Designing a minibinder for a cytochrome c-type biogenesis protein H Ig-like domain

The target is a cytochrome c-type biogenesis protein H Ig-like domain-containing protein from Halobacteriovoraceae, possibly just one domain of it.

Target sequence: MNIIKLSILSVIMYAAFSVQAESLSGIVNIKGKVPKGTLYIFAKKFGSAMPMPLAVQRIESPKYPVKFMLDESKKMIPSIPFKGPFVIVARISPSGSAMDKTGVEVKTSKPISLGAKDIQLTLIGNQ

The site combines strand residues, including Y40, F42, K44, V56 and R91, with loops spanning A49 to P53, M76 to I80 and S97 to K101. The binder, 88 residues long, meets it mainly through helices 1 and 4.

Starting binder sequence: MSLDELMREFVELMEEYGEEAFQAFKEFAAEFARERLGKGVAERVVKMIKRFNRDDLSNFLLDLKLKRPEVLEEILREFLEEFRRKHQ

Predicted complex (target, then binder):
Amino acid sequence: MNIIKLSILSVIMYAAFSVQAESLSGIVNIKGKVPKGTLYIFAKKFGSAMPMPLAVQRIESPKYPVKFMLDESKKMIPSIPFKGPFVIVARISPSGSAMDKTGVEVKTSKPISLGAKDIQLTLIGNQ
Amino acid sequence: MSLDELMREFVELMEEYGEEAFQAFKEFAAEFARERLGKGVAERVVKMIKRFNRDDLSNFLLDLKLKRPEVLEEILREFLEEFRRKHQ
Repeated sequence: MNIIKLSILSVIMYAAFSVQAESLSGIVNIKGKVPKGTLYIFAKKFGSAMPMPLAVQRIESPKYPVKFMLDESKKMIPSIPFKGPFVIVARISPSGSAMDKTGVEVKTSKPISLGAKDIQLTLIGNQ
Repeated sequence: MSLDELMREFVELMEEYGEEAFQAFKEFAAEFARERLGKGVAERVVKMIKRFNRDDLSNFLLDLKLKRPEVLEEILREFLEEFRRKHQ
């Protein structure tokens, strides 16, 4: 038995079982006065006219800083692959409706790859 | 057809037909509202839908999925049937 071949296969199998490539995670924080309301965190496909986000996390009573993870359990359409590049959006909805844009919003400025950790988003109040 | 399958087909149709499908959906959704809602509520919903940009549409569909998935399913099923019939 060739020990080198077994070692290569073990590394490949170990890497293939990593779940970090299937999620996005980070923190939403605030600065200044922000309105109270539901926090929406979206993963949208970067540069796409797609009529829906790929994944959504909805938090009715956010306590900042908010840790988030967007993974397969948060997919809006389970049968569509959760693949980047992404824009990550955080929005406060005072009424709780996804349609309510009267609060505050922030987006990532550069495309985000699947598996990104420690994404930092700061909602800045209108004061 | 499941809501997941309807949503996937809708996404594919919107990507394939672009602006034509976007405008067709807004017109369909406005008429759907007129047929099923009381006159006053329908008028407000129709005015809102007519002013949607793509982000507004995305937020609207998300809100429906979260709160009234059965309505989203009905809208998408009927829209996809009508759009395909017109584009056979």

All structures and binding outcomes here are computed, with no affinity measurements behind them. Each variant is compared with the parent sequence, the best design up to that point. Replacements are always in the binder, and target residues are identified as such.

1. Do D4->H, M7->V, N59->F and L62->V leave binding unchanged? Prediction: No, binding goes down, so the parent sequence stays. In helix 1, H4 loses the aspartate's hydrogen bonds to target S79, and the shorter V7 no longer reaches target M52. In helix 4, F59 lies against target F42 and R91 but cannot keep the asparagine's hydrogen bond to R91, while V62 trades target Y40 for P53. Lost polar contacts may contribute, though no single replacement can be blamed.

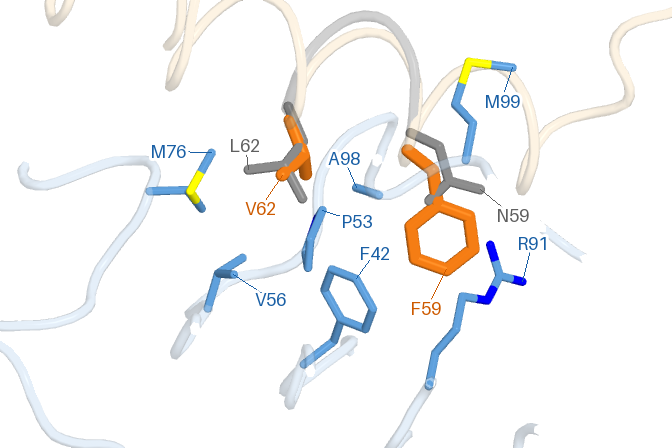
L62->V and N59->F near target F42, V56 and R91, with old side chains in gray, new ones in orange and target residues in blue. Here and below, any dashes link polar atoms that lie close in one sampled model; the text follows the consensus of the predictions, so the two can differ.

2. Is there reason to worry about F10->T and D55->N? Prediction: Yes, binding worsens, and neither is kept. The small T10 gives up the phenylalanine's contact with target P51 and M52. In helix 4, D55 forms salt bridges with target K44 and K101, whereas neutral N55 only hydrogen-bonds to K44. Removing a negative charge beside these lysines is a plausible cost.

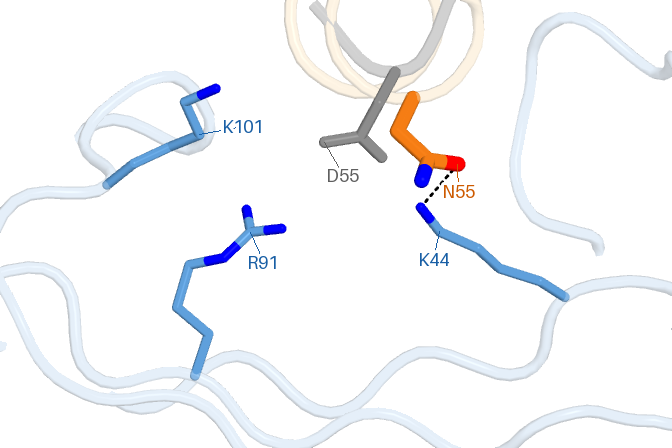
D55->N with target K44, R91 and K101.

3. After L61->N and E82->R, how well does this binder bind? Prediction: Probably better than before, and this variant becomes the parent sequence. N61 keeps the leucine's contact with target M52 and adds a hydrogen bond to the backbone of target P51, which a hydrocarbon side chain cannot offer. Position 82, in helix 5, has no lasting target contact either way. The new bond is the likelier explanation, but it is not tested alone.

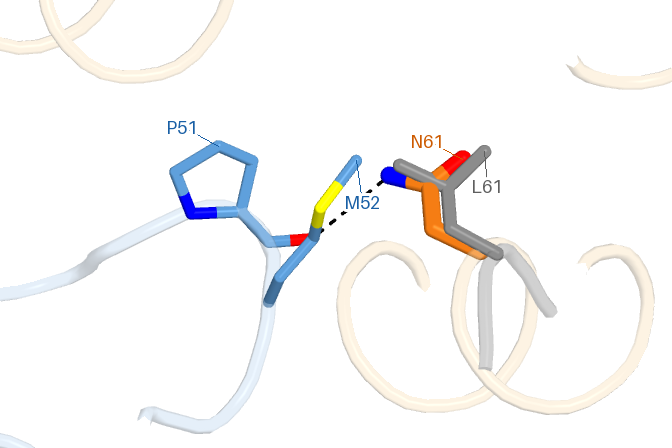
L61->N with target P51 and M52.

4. If R54->H and D63->E were made, would binding suffer? Prediction: No, binding would actually improve, and both are carried forward. H54, in helix 4, rests against target A49 as the arginine does. The longer E63 keeps a hydrogen bond to the backbone of target A98 and touches target S97 and M99, but drops the hydrogen bond to S97. The contacts do not readily explain the gain.

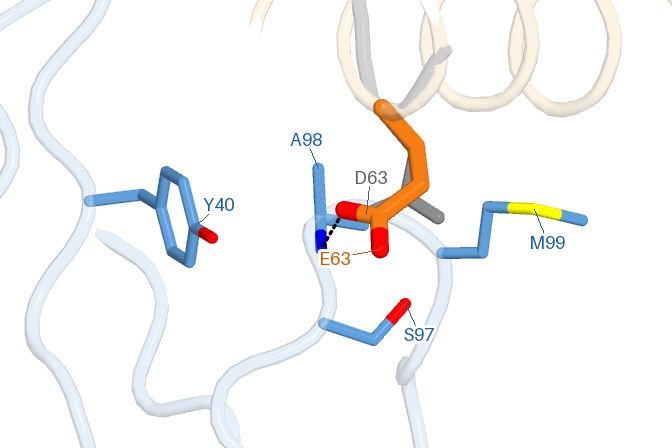
D63->E with target S97, A98 and M99.

5. Would H54->F and L66->E hurt how this binder sticks to the target? Prediction: Yes, they hurt, and the parent sequence stands. F54 leaves target A49 for M50, P51 and M52, while binder M7 and F10 lose their hold on M52. The new ring may be competing with helix 1 for the same nonpolar loop. Position 66, in helix 4, only grazes the target, and glutamate gains no salt bridge to target R58.

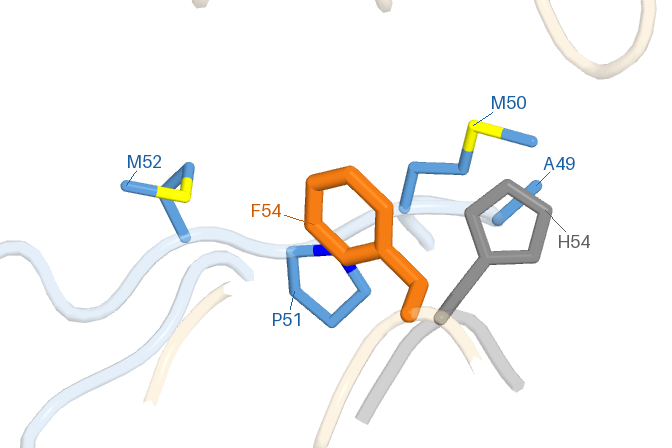
H54->F with target A49, M50, P51 and M52.

6. Do M14->H and N59->D leave binding unchanged? Prediction: Yes, about unchanged, so the parent sequence is retained. H14, in helix 1, touches target P51 just as methionine does. D59 forms salt bridges with target R91 and K101, but binder D55 loses those same partners and pairs with target K107. The charge pairing seems to be redistributed with little net benefit.

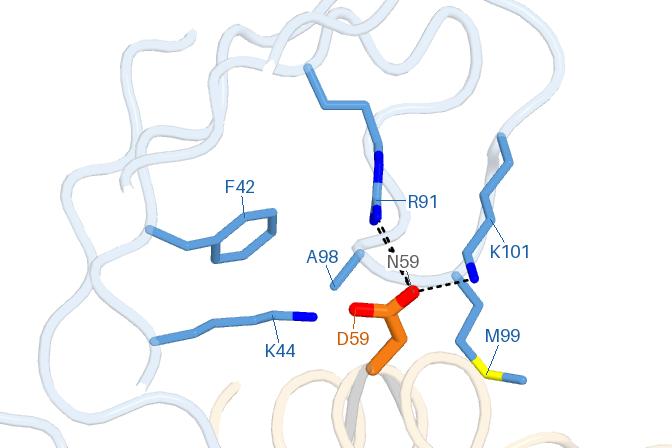
N59->D with target R91, M99 and K101.

7. Should L62->F and E63->A be a concern? Prediction: Yes, binding worsens greatly, and both are dropped. F62 meets the same target residues as leucine, namely Y40, P53, V56, M76 and A98, so the extra bulk reaches nothing new and may fit less well. A63 cannot hydrogen-bond to the backbone of target A98 and no longer reaches target S97. Either replacement could be responsible.

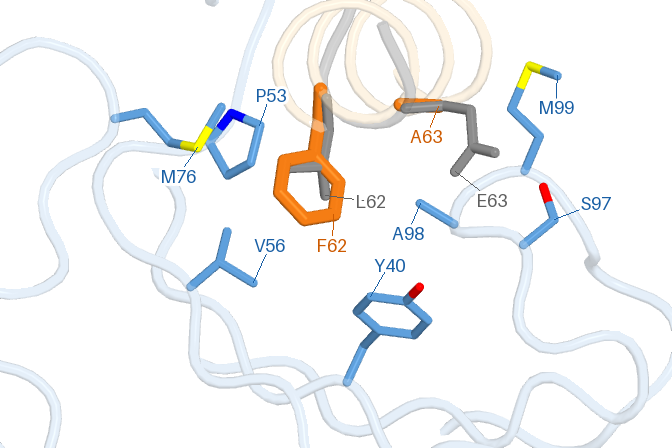
L62->F and E63->A with target Y40, V56, M76 and A98.

8. After H54->R, N59->A, N61->L and E63->D, how well does this binder bind? Prediction: Probably far less well than before, so the variant is set aside. Positions 54, 61 and 63 return to their starting residues. L61 loses the backbone hydrogen bond to target P51, R54 only brushes target A49, and A59 loses the hydrogen bond to target R91. D63 regains its bond to target S97, apparently without making up the difference.

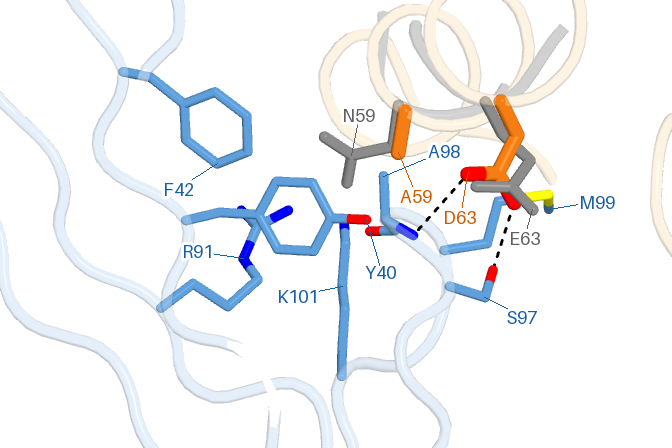
E63->D and N59->A with target R91, S97, A98 and M99.

9. If M48->F and S58->P were made, would binding suffer? Prediction: Yes, it would suffer badly, and the parent sequence remains. F48, in helix 3, keeps the methionine's contact with target M99. P58 sits against target M50 and M52, which serine only skims, but helix 1 loses contacts along that loop. Proline is rigid and lacks a backbone NH, so it may distort helix 4 or crowd the loop.

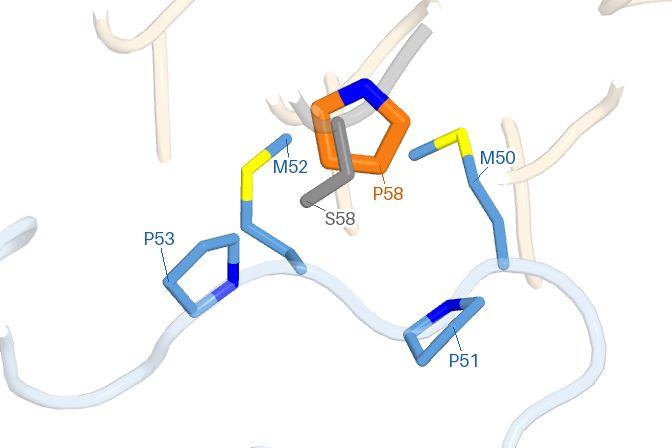
S58->P with target M50, P51, M52 and P53.

10. Would M7->E, F10->N, M14->H and E15->A hurt how this binder sticks? Prediction: No, they should help, and all four enter the parent sequence. E7 keeps contact with target I77, N10 only grazes target P51, H14 stays against P51, and position 15 remains without a lasting contact. Positions 7 and 10 release target M52, which now meets binder L62 and K65. That handover to helix 4 may be favorable, even though N59 loses its hydrogen bond to target R91.

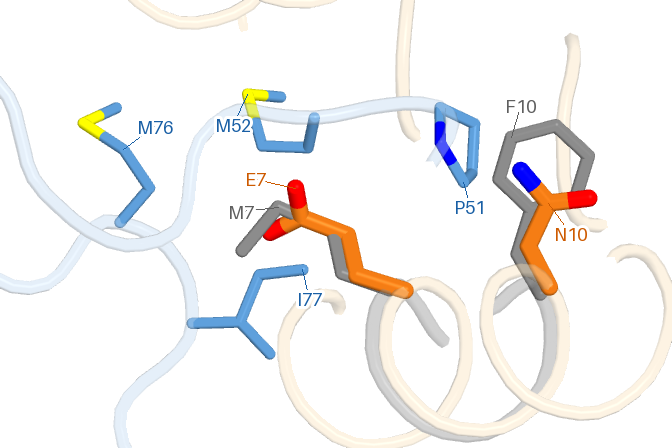
M7->E and F10->N with target P51, M52 and I77.

11. Do F60->W and E63->I leave binding unchanged? Prediction: No, binding goes down, and neither is adopted. In helix 4, the larger W60 makes weaker contact with target M99 than phenylalanine does. I63 touches target A98 and M99 but cannot keep the glutamate's bond to the A98 backbone, which binder N59 picks up. Binder L62 also loses target F42 and A98, suggesting a poorer fit overall.

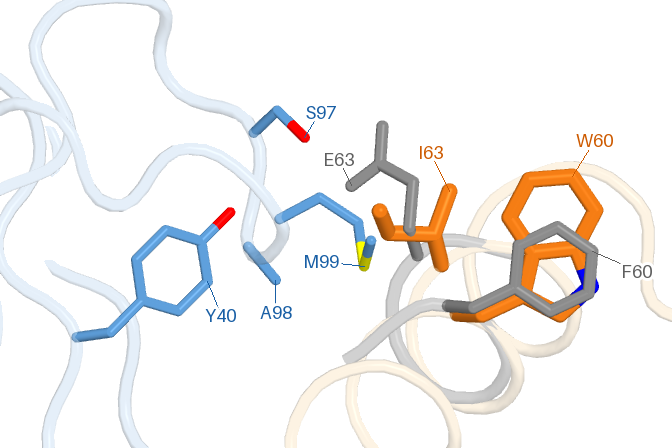
E63->I and F60->W with target S97, A98 and M99.

12. Is there cause for worry in S58->M and E63->M? Prediction: Yes, binding is far worse, so the parent sequence holds. The modelled binder shifts position, and neither methionine settles against the target. The hydrogen bond from position 63 to target A98 disappears, as does the contact of binder L62 with target F42. As with proline, position 58 may have too little room for more than a small side chain.

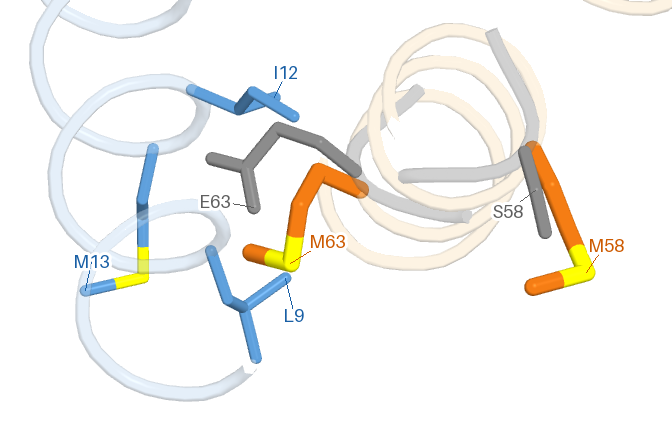
E63->M and S58->M, with the old binder laid onto the new pose and target L9, I12 and M13 drawn.

13. After N61->W and L62->F, how well does this binder bind? Prediction: Probably much less well than before, and both are discarded. W61 lies against target P51 and M52 but loses the backbone hydrogen bond to P51. F62 gains target Y40 while losing F42 and M52. Neighboring aromatic rings may be too bulky here, and this agrees with the earlier setbacks on replacing N61 or L62.

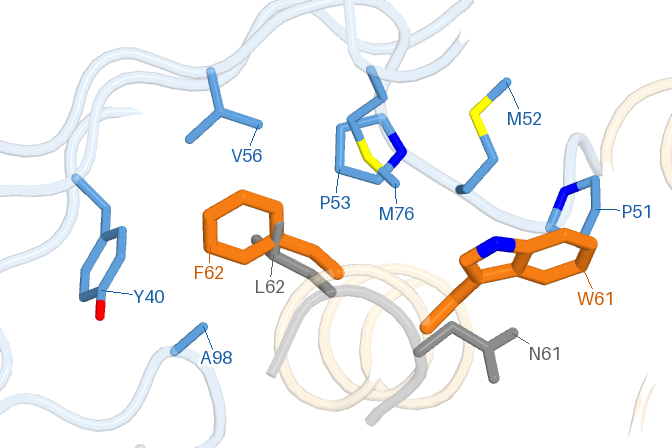
L62->F and N61->W with target Y40, P51, M52 and V56.

14. If E7->A and L66->K were made, would binding suffer? Prediction: Yes, severely, and the parent sequence is kept. The variant cannot be placed reliably on the target, so its contacts are unknown. Alanine may be too short to reach target I77 as E7 does. Lysine would add positive charge near target R58, which binder K67 already approaches. Both explanations are tentative.

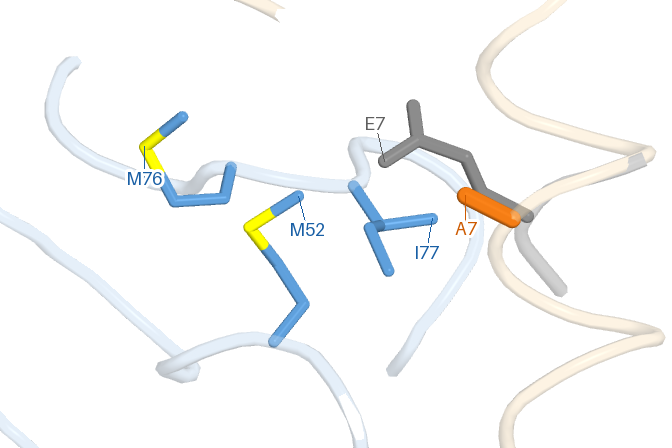
E7->A, with the variant laid onto the earlier design's pose near target M52, M76 and I77.

15. Would N10->M and K65->R hurt how this binder sticks? Prediction: Yes, they hurt, and neither is carried forward. M10 restores nonpolar contact with target P51 and M52. R65 keeps the lysine's hydrogen bond to the backbone of target M76, but both it and binder L62 lose target M52. This partly reverses the handover in variant 10, hinting that M52 is better covered by L62 and K65.

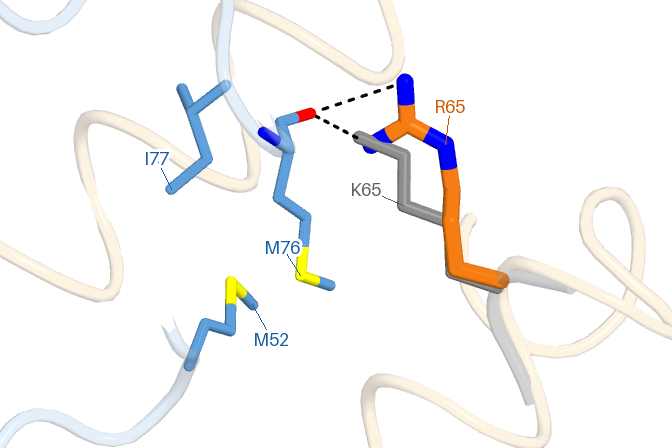
K65->R with target M52, M76 and I77.

16. Do D4->H and D55->L leave binding unchanged? Prediction: No, binding falls sharply, and the parent sequence stays. No dependable binding position emerges for this variant. In the parent sequence, D4 hydrogen-bonds to the side chain and backbone of target S79, and D55 pairs with target K44 and K101. Leucine cannot form salt bridges, and histidine fails to keep the S79 bonds in variant 1, so the binder may be losing separate anchors at once.

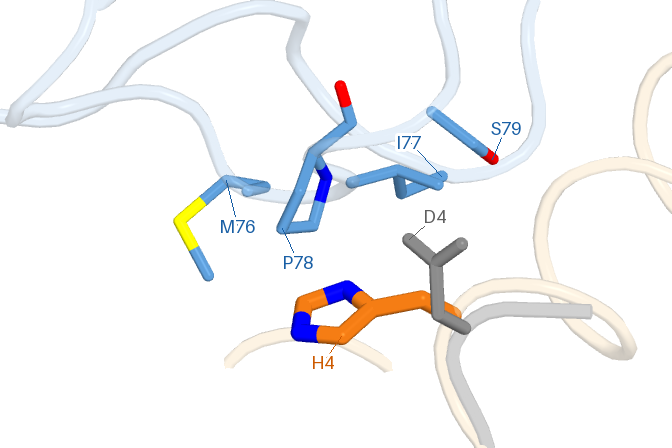
D4->H, with the variant laid onto the earlier design's pose near target I77, P78 and S79.

The best design overall is variant 10, which carries M7->E, F10->N, M14->H, E15->A, R54->H, L61->N, D63->E and E82->R. It is predicted to bind far better than the starting binder, with a confidently modelled interface.

Final binder sequence: MSLDELERENVELHAEYGEEAFQAFKEFAAEFARERLGKGVAERVVKMIKRFNHDDLSNFNLELKLKRPEVLEEILREFLERFRRKHQ

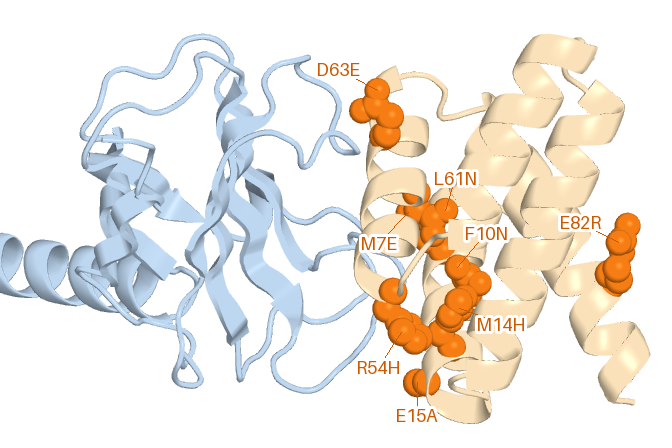
The whole final complex, with the target in pale blue, the binder in pale orange and side chains that differ from the start as orange spheres.

What does this target want from a binder? Because replacements come in groups, each preference is an inference. The predictions favor leucine at binder position 62, against target F42, M52, P53, V56, M76 and A98. Around it they favor polar side chains that bond to the target's loop backbones: N61 to target P51, E63 to target A98 and K65 to target M76. They also favor keeping D4 at target S79 and D55 at target K44 and K101. Binder M48, F52 and F60 supply nonpolar cover for target M99, while E7, V11 and H14 line helix 1 against target I77, I80 and P51.

The predictions weigh against removing the charge at binder positions 4 or 55, nonpolar residues at 61 or 63, valine or phenylalanine at 62, proline or methionine at 58, and short side chains at 7. Added bulk along the target's M50 to M52 loop also tends to score against a design, apparently because it displaces contacts already in place.